# Design review: a minibinder for the MscS mechanosensitive ion channel

The target was the MscS mechanosensitive ion channel from a mine drainage metagenome.

Target sequence, possibly a single domain: MSNIFGAVVVYMDQPFKVGEWIVLPQLNISGTVEHIGWRSTKVRAFDTRPYYVPNNIFNTNVVQTPPRMQARRIDQTVPVRYSDADRLPVILSELRAFIHNHPNVDHNQSEMIYFTNYGPHSLDILVYCFAATTQWGESLAVQEDVLLNTARIIRRNGGELALPITRVQMQTMPPDGSSVAEAPVPAG

Starting binder sequence: SDEYRREFQRLLARYRRDLQQMLRQLMDMADNQGMGPDNPQFQRFLRQFEQMSEDFLREVREFLARQ

Predicted starting complex, target first:
């Protein structure tokens, strides 16, 4: 009976939209809103199961929308080989241009693409930006696109992602001047 | 010399520590305080971070070149 009233409230107040990620903690439901019907709302969970939530539930239960900035945030540490240190300025410049011109990145938010750290096996670049959408699935697609193009930009400039080097590999010379993962001087 | 190398490694470790601290503050300003690229305080701090990141990379490259 109150499900039709609940649907009117959802449509008028718009606490969430079709395509938006919502959490109903009391019901242990987390997923994307696929349809807001007259009696129920279809929520597709991450494991692809559909949940048909009676609309009156939204009047009487906490609905969480995960913080929209956190859902949109892309915060990736990209490990680059020590042997590529001299390529880092060009890699960083091309990454910054790629992100700044990306149609699905929110350019009203911070874009931080910098060298930020070194570790035992890598020089670390930060790629920090925000997807232009609050929909979780679209945000993940933007993140995937950013990561794939980051790897592509590194390789275009003659670099490669850093890989851990074992003691055995460090003690045995590569058979032929391979640029595959060499361990530089350890970080202090 | 080992003395020179140890001092350089200490310099690099200080750069790393300071840059990580500045980065945490920038992320807090962006995520938790709602400061964006149009905020003058955020921009001033970001420029300081940029300068330190550039200096840090230059020092790391110089250390590696002196192997």
């Amino acid at each position: 009976m109150s499900n039709i009233f609940g649907a009117v409230v959802v449509y008028m107040d718009q606490p969430f939209k079709v395509g938006e990620w919502i959490v109903l903690p009391q019901l242990n439901i987390s997923g994307t809103v696929e349809h807001i019907g007259w009696r129920s709302t279809k929520v597709r969970a991450f494991d692809t199961r559909p949940y048909y939530v009676p609309n009156n539930i939204f009047n009487t239960n906490v609905v969480q929308t995960p913080p929209r900035m956190q859902a949109r945030r892309i915060d990736q540490t990209v490990p680059v080989r020590y042997s590529d240190a001299d390529r880092l300025p060009v890699i960083l410049s091309e990454l910054r241009a790629f992100i700044h011109n990306h149609p699905n990145v929110d350019h009203n938010q911070s874009e931080m693409i910098y060298f930020t750290n070194y570790g035992p096996h890598s020089l670390d670049i930060l790629v920090y930006c925000f997807a232009a959408t609050t929909q979780w699935g679209e945000s993940l697609a933007v993140q995937e696109d950013v990561l794939l193009n980051t790897a592509r930009i590194i390789r275009r400039n003659g670099g490669e992602l850093a890989l851990p080097i074992t003691r055995v590999q460090m003690q045995t010379m590569p058979p032929d001047g391979s640029s595959v993962a060499e361990a530089p001087v350890p970080a202090g | 010399s080992d003395e020179y190398r140890r001092e350089f490694q200490r310099l690099l470790a200080r750069y790393r520590r300071d840059l990580q601290q500045m980065l945490r503050q920038l992320m807090d300003m962006a995520d938790n305080q709602g400061m964006g690229p149009d905020n003058p305080q955020f921009q001033r701090f970001l420029r300081q971070f940029e300068q330190m990141s550039e200096d840090f990379l230059r020092e790391v490259r110089e250390f590696l070149a002196r192997q």

All structures and binding outcomes described here were computed, and none was measured.

## Variant 1: leucine 12 to valine, glutamate 50 to isoleucine, phenylalanine 63 to serine

Summary for these binder mutations: a large predicted setback. Leu12 had rested against target Tyr118, Glu50 had hydrogen-bonded to target Tyr114, and Phe63 had made no consistent contact. The variant could not be placed reliably on the target, so the cause stayed unclear. The starting sequence remained the working design.

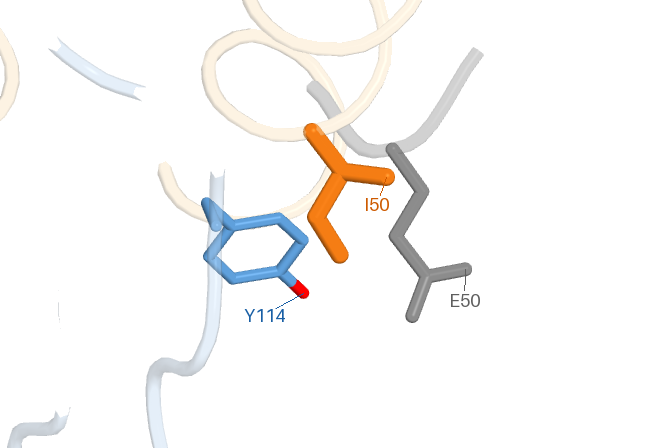
Binder glutamate 50 to isoleucine beside target Tyr114, with the old side chain gray, the new one orange and the target blue. Only one of the repeated predictions is pictured each time, with dashes for its possible hydrogen bonds; a bond that most other predictions lack is treated as absent in the text.

## Variant 2: phenylalanine 56 to leucine

For this binder, leucine at 56 was predicted to be binding-neutral. Phe56, on the second helix, had touched target Phe115 and Tyr118. Leucine kept only Phe115, while binder Val60 shifted from Phe115 to Tyr118, perhaps compensating. The mutation was not kept.

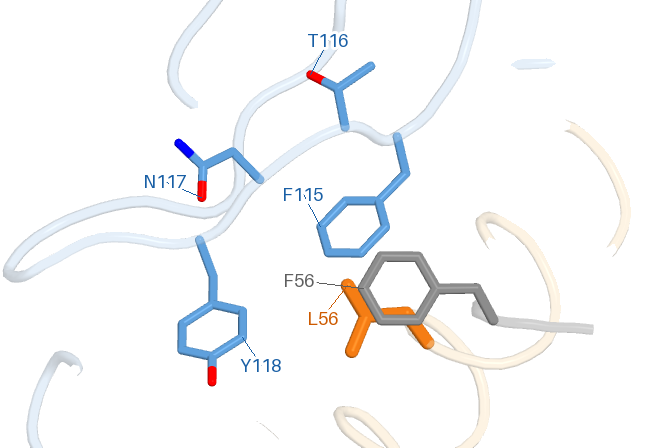
Binder phenylalanine 56 to leucine, with target Phe115 through Tyr118.

## Variant 3: alanine 13 to glutamate

Glutamate at 13: no appreciable change in predicted binding. On the first helix, Ala13 had only grazed target Tyr118, whereas glutamate hydrogen-bonded to it. Such a bond may gain little when water competes for both partners. The working design kept alanine.

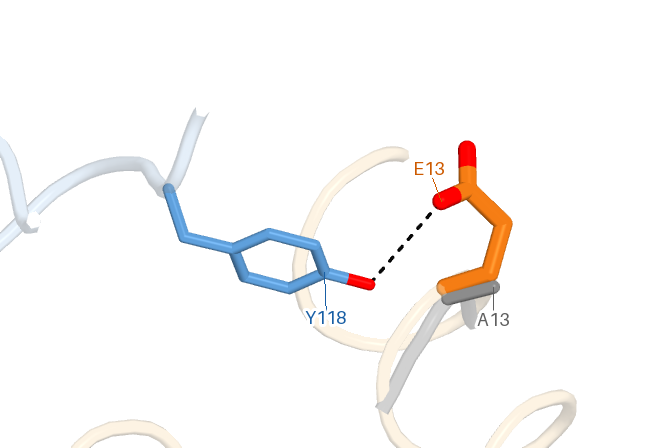
Binder alanine 13 to glutamate, with target Tyr118.

## Variant 4: arginine 61 to isoleucine

With isoleucine at 61, binding was expected to persist essentially unchanged. Both side chains lay against target Ala85, Asp86 and Pro89, but only arginine formed a salt bridge with Asp86. That bridge appeared dispensable, though the mutation was not adopted here.

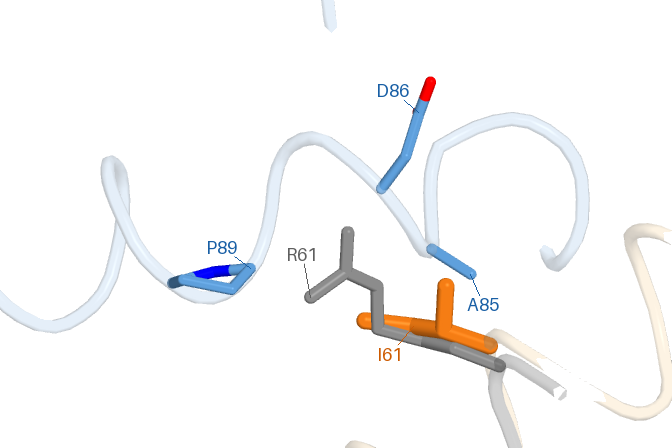
Binder arginine 61 to isoleucine, with target Ala85, Asp86 and Pro89.

## Variant 5: leucine 57 to valine

Summary for valine at 57: a large setback in predicted binding. Leu57 had reached from the second helix into a hydrophobic patch formed by target Leu88, Pro89 and Phe115. The shorter valine met only Phe115, and binder Leu19 also lost target Thr116. Reach seemed to matter as well as hydrophobicity, and leucine stayed.

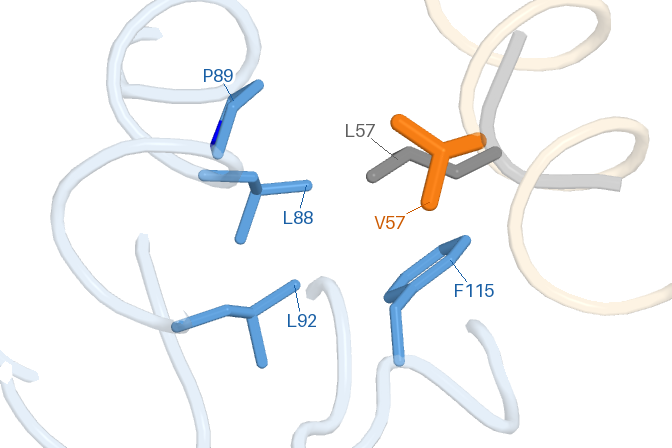
Binder leucine 57 to valine, with target Leu88, Pro89, Leu92 and Phe115.

## Variant 6: phenylalanine 42 to tyrosine, phenylalanine 56 to tyrosine, leucine 57 to asparagine

For this binder, the combination was predicted to hinder binding severely. The original side chains had contacted the target at Ser110, at Phe115 and Tyr118, and at the hydrophobic patch, respectively. No dependable bound arrangement emerged, and the variant was dropped. Putting polar asparagine into that patch was a plausible cause, but it was not tested alone.

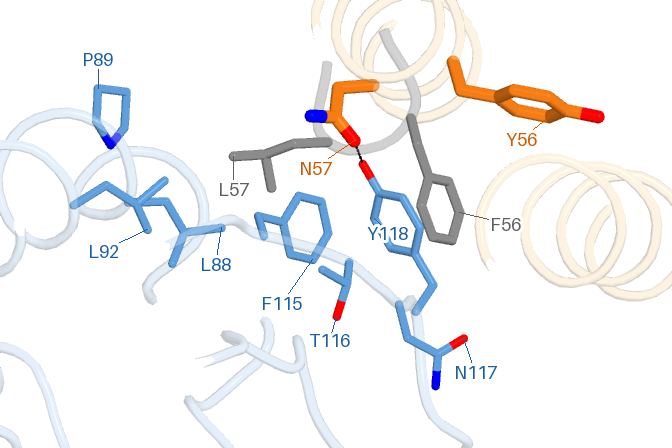
Binder leucine 57 to asparagine and phenylalanine 56 to tyrosine, with target residues including Leu88, Pro89, Phe115 and Tyr118.

## Variant 7: glutamine 9 to tyrosine, glutamate 50 to methionine, phenylalanine 63 to methionine

These mutations together: a worse predicted binder. Met50 still lay against target Tyr114 but lacked glutamate's hydrogen bond. Binder positions 9 and 63 had no consistent target contact before or after. The lost bond may have mattered, although effects on the binder's own fold were also possible. None of the mutations was retained.

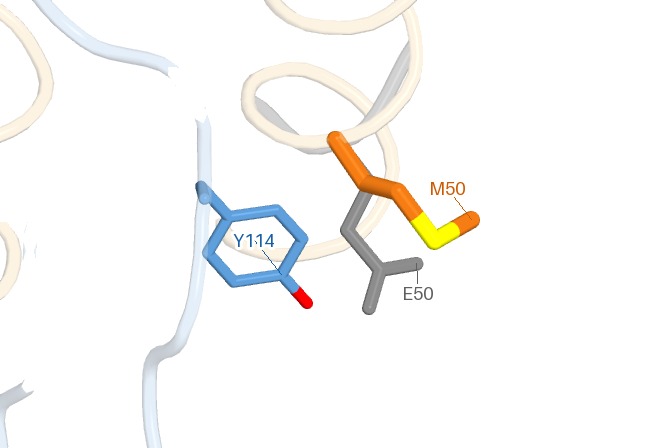
Binder glutamate 50 to methionine, with target Tyr114.

## Variant 8: alanine 13 to glutamate, phenylalanine 42 to tyrosine, arginine 61 to isoleucine

When these mutations were applied, binding was expected to strengthen. Tyr42 hydrogen-bonded to target Ser110, which phenylalanine had merely leaned against. Glu13 again bonded to target Tyr118, Ile61 kept arginine's packing without the salt bridge, and binder Leu23 gained target Met112.

Because the mutations at 13 and 61 had each been neutral alone, the new hydroxyl at 42 was a plausible contributor, though a joint effect could not be excluded. This variant became the working design.

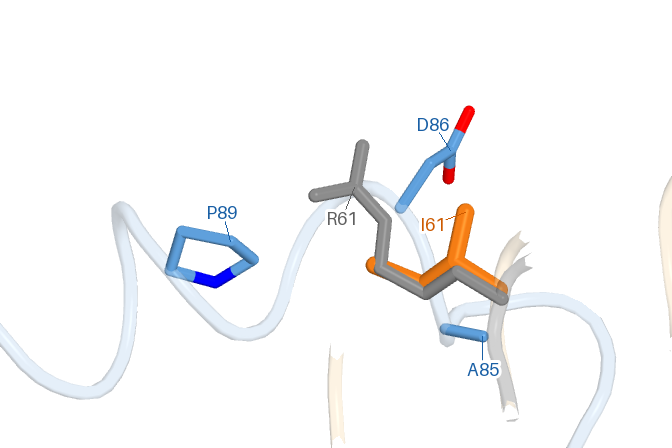
Binder arginine 61 to isoleucine, with target Ala85, Asp86 and Pro89.

## Variant 9: arginine 16 to phenylalanine, phenylalanine 56 to glutamine, isoleucine 61 to valine

Summary for this set: a large predicted setback. Arg16 had hydrogen-bonded to target Asn117 and, like Phe56, had touched target Tyr118. Ile61 had covered target Ala85, Asp86 and Pro89. The new complex was too uncertain to interpret, but disturbing both helices around Tyr118 may have been costly. The set was discarded.

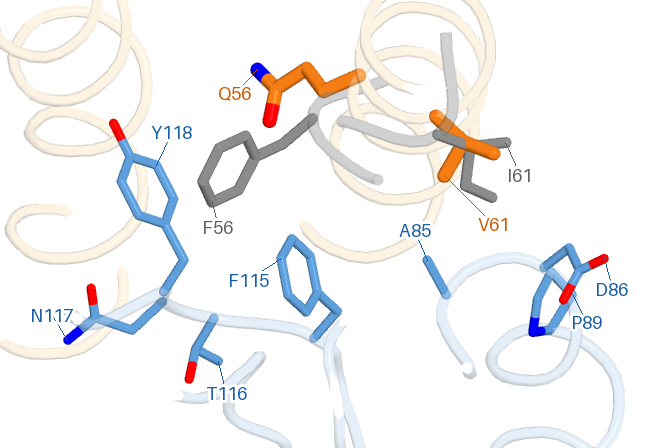
Binder isoleucine 61 to valine and phenylalanine 56 to glutamine, overlaid on the earlier design's pose, with target residues including Asp86, Pro89, Phe115 and Tyr118.

## Variant 10: aspartate 31 to glutamate

For this binder, glutamate at 31 was predicted to help binding. Near the end of the first helix, it preserved aspartate's salt bridge to target Arg73 and hydrogen bond to target Tyr128. It also added packing against target Arg73 and Phe130, although binder Leu19 lost its hold on target Thr116. The extra methylene probably let the acid sit more snugly, and the mutation joined the working design.

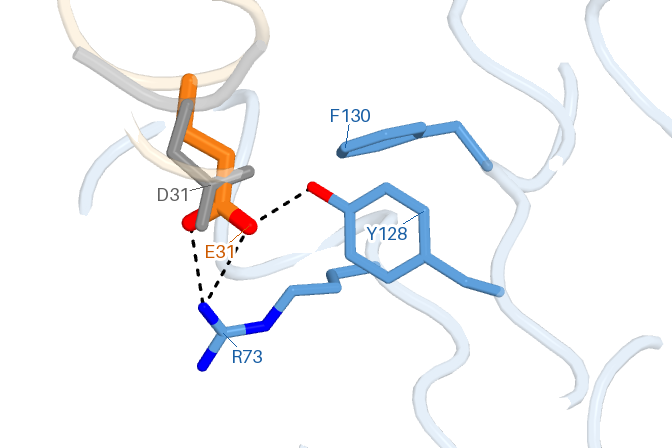
Binder aspartate 31 to glutamate, with target Arg73, Tyr128 and Phe130.

## Variant 11: arginine 16 to aspartate, alanine 30 to glycine, phenylalanine 56 to alanine

This combination: a far worse predicted binder. Arg16 and Phe56 had between them covered target Phe115, Asn117 and Tyr118, while Ala30 had brushed target Met69, Ser110 and Tyr128. No reliable placement was found for the variant. The smaller side chains probably removed packing, and glycine may have loosened the helix. The working design stood.

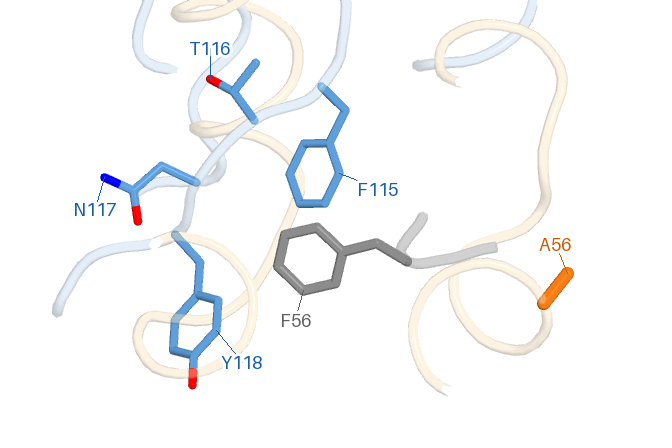
Binder phenylalanine 56 to alanine, overlaid on the earlier design's pose, with target Phe115 through Tyr118.

## Variant 12: isoleucine 61 to arginine

When arginine was restored at 61, binding was expected to stay about the same. Ile61 had by then been contacting only target Ala85. Arginine kept that contact and recovered the salt bridge to target Asp86, which again appeared to add little. Isoleucine stayed.

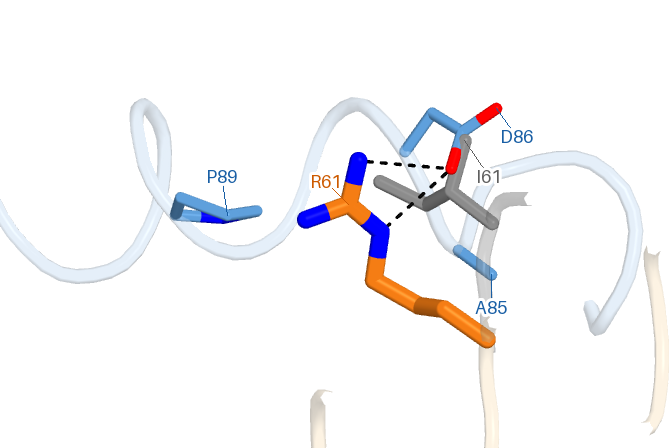
Binder isoleucine 61 to arginine, with target Ala85, Asp86 and Pro89.

## Variant 13: alanine 30 to tryptophan, serine 53 to glutamine, leucine 64 to tryptophan

Summary for these larger side chains: a severe predicted setback. Trp30 reached target Gln109, Ser110 and Met112, and Trp64 touched target Ser83 as well as Tyr82. However, Gln53 lost serine's hydrogen bond to the backbone of target Phe115. Binder Leu26, Met27 and Pro37 also lost target Met112, Leu126 and Asn108, respectively. Despite new hydrogen bonds elsewhere, the added bulk may have spoiled the fit, and the variant was rejected.

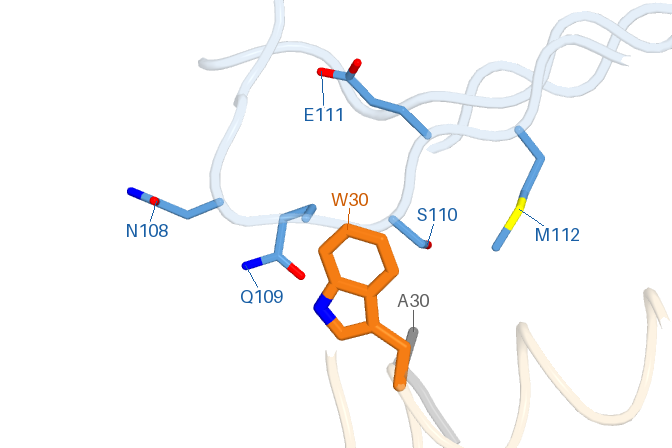
Binder alanine 30 to tryptophan, with the old binder overlaid on the new pose beside target Asn108 through Met112.

## Variant 14: leucine 19 to glutamate, leucine 46 to glutamate, leucine 64 to phenylalanine

For this binder, these mutations were predicted to hinder binding. Glu46 traded leucine's packing against target Met112 and Tyr114 for a hydrogen bond to Tyr114. Glu19 made fuller contact with target Thr116, and Phe64 reached target Tyr118 as well as Tyr82. Meanwhile, binder Glu13 lost its bond to Tyr118, and binder Leu57 lost target Pro89. Partly burying the new charges may have outweighed the gains. The set was not kept.

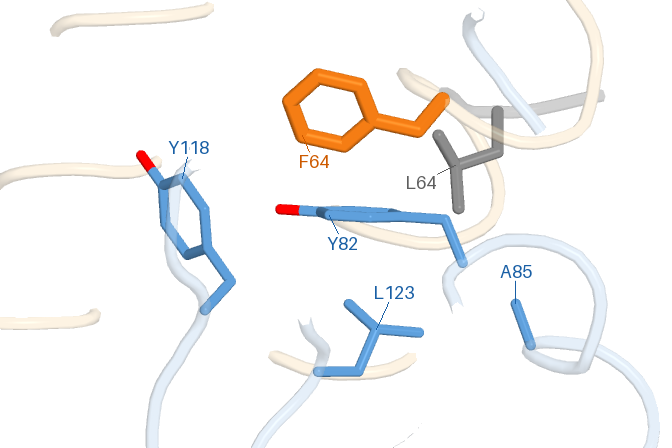
Binder leucine 64 to phenylalanine, with target Tyr82, Ala85, Tyr118 and Leu123.

## Variant 15: leucine 12 to methionine, methionine 27 to lysine, alanine 30 to valine

These first-helix mutations: a better predicted binder. Lys27 gave up target Leu126 but stayed against target Tyr128 and formed a salt bridge with target Asp75. Where alanine had made only glancing contact, Val30 settled against target Ser110 and Phe130. Met12 kept leucine's contact with target Tyr118, and binder Leu19 and Phe49 picked up target Thr116.

Charge pairing and modest space filling could both have contributed, but neither was isolated. All three mutations were carried forward.

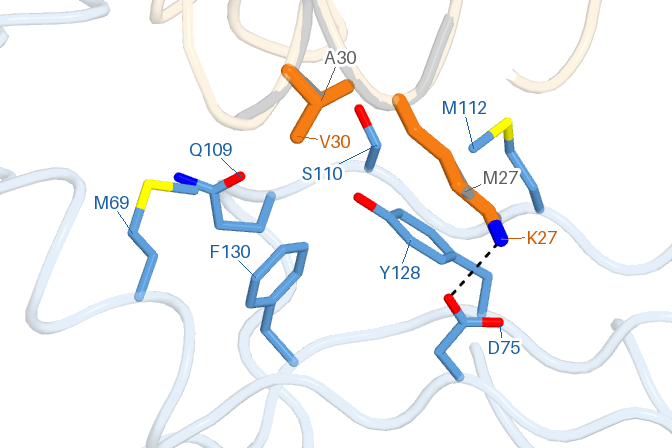
Binder methionine 27 to lysine and alanine 30 to valine, with the old binder overlaid on the new pose beside target residues including Asp75, Ser110, Tyr128 and Phe130.

## The final design

Variant 15 was the best overall and was predicted to bind far better than the start, with a confidently modelled interface. Its new residues were Met12, Glu13, Lys27, Val30, Glu31, Tyr42 and Ile61.

Final sequence: SDEYRREFQRLMERYRRDLQQMLRQLKDMVENQGMGPDNPQYQRFLRQFEQMSEDFLREVIEFLARQ

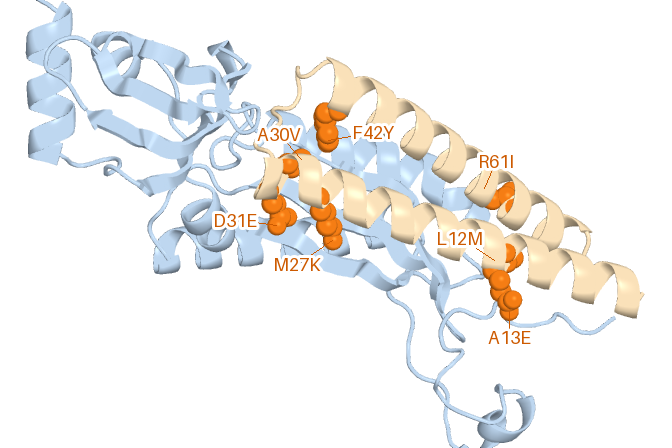
The final complex, with the target pale blue, the binder pale orange and side chains that differ from the start as orange spheres.

## What the predictions favored

The predictions favored two helices laying hydrophobic side chains across the target's strands. Binder Leu23, Leu26, Leu46 and Phe49 covered the area around target Met112 and Tyr114, while binder Met12, Arg16 and Phe56 gathered around target Tyr118. The clearest requirement was a side chain with leucine's reach at binder position 57, facing target Leu88, Pro89 and Phe115. Position 56 accepted phenylalanine or leucine, and 61 accepted arginine or isoleucine.

Among the polar contacts, glutamate at binder position 31, paired with target Arg73 and Tyr128, had the most direct support. Lysine at 27 facing target Asp75, and valine at 30 and tyrosine at 42 facing target Ser110, were favored only within combinations.

The clearest thing to avoid was shortening binder Leu57. Combined mutations also argued, less certainly, against acids at 19 and 46, great bulk at 30, replacing Glu50 or the backbone-bonding Ser53, and changing Arg16 while making position 56 small or polar.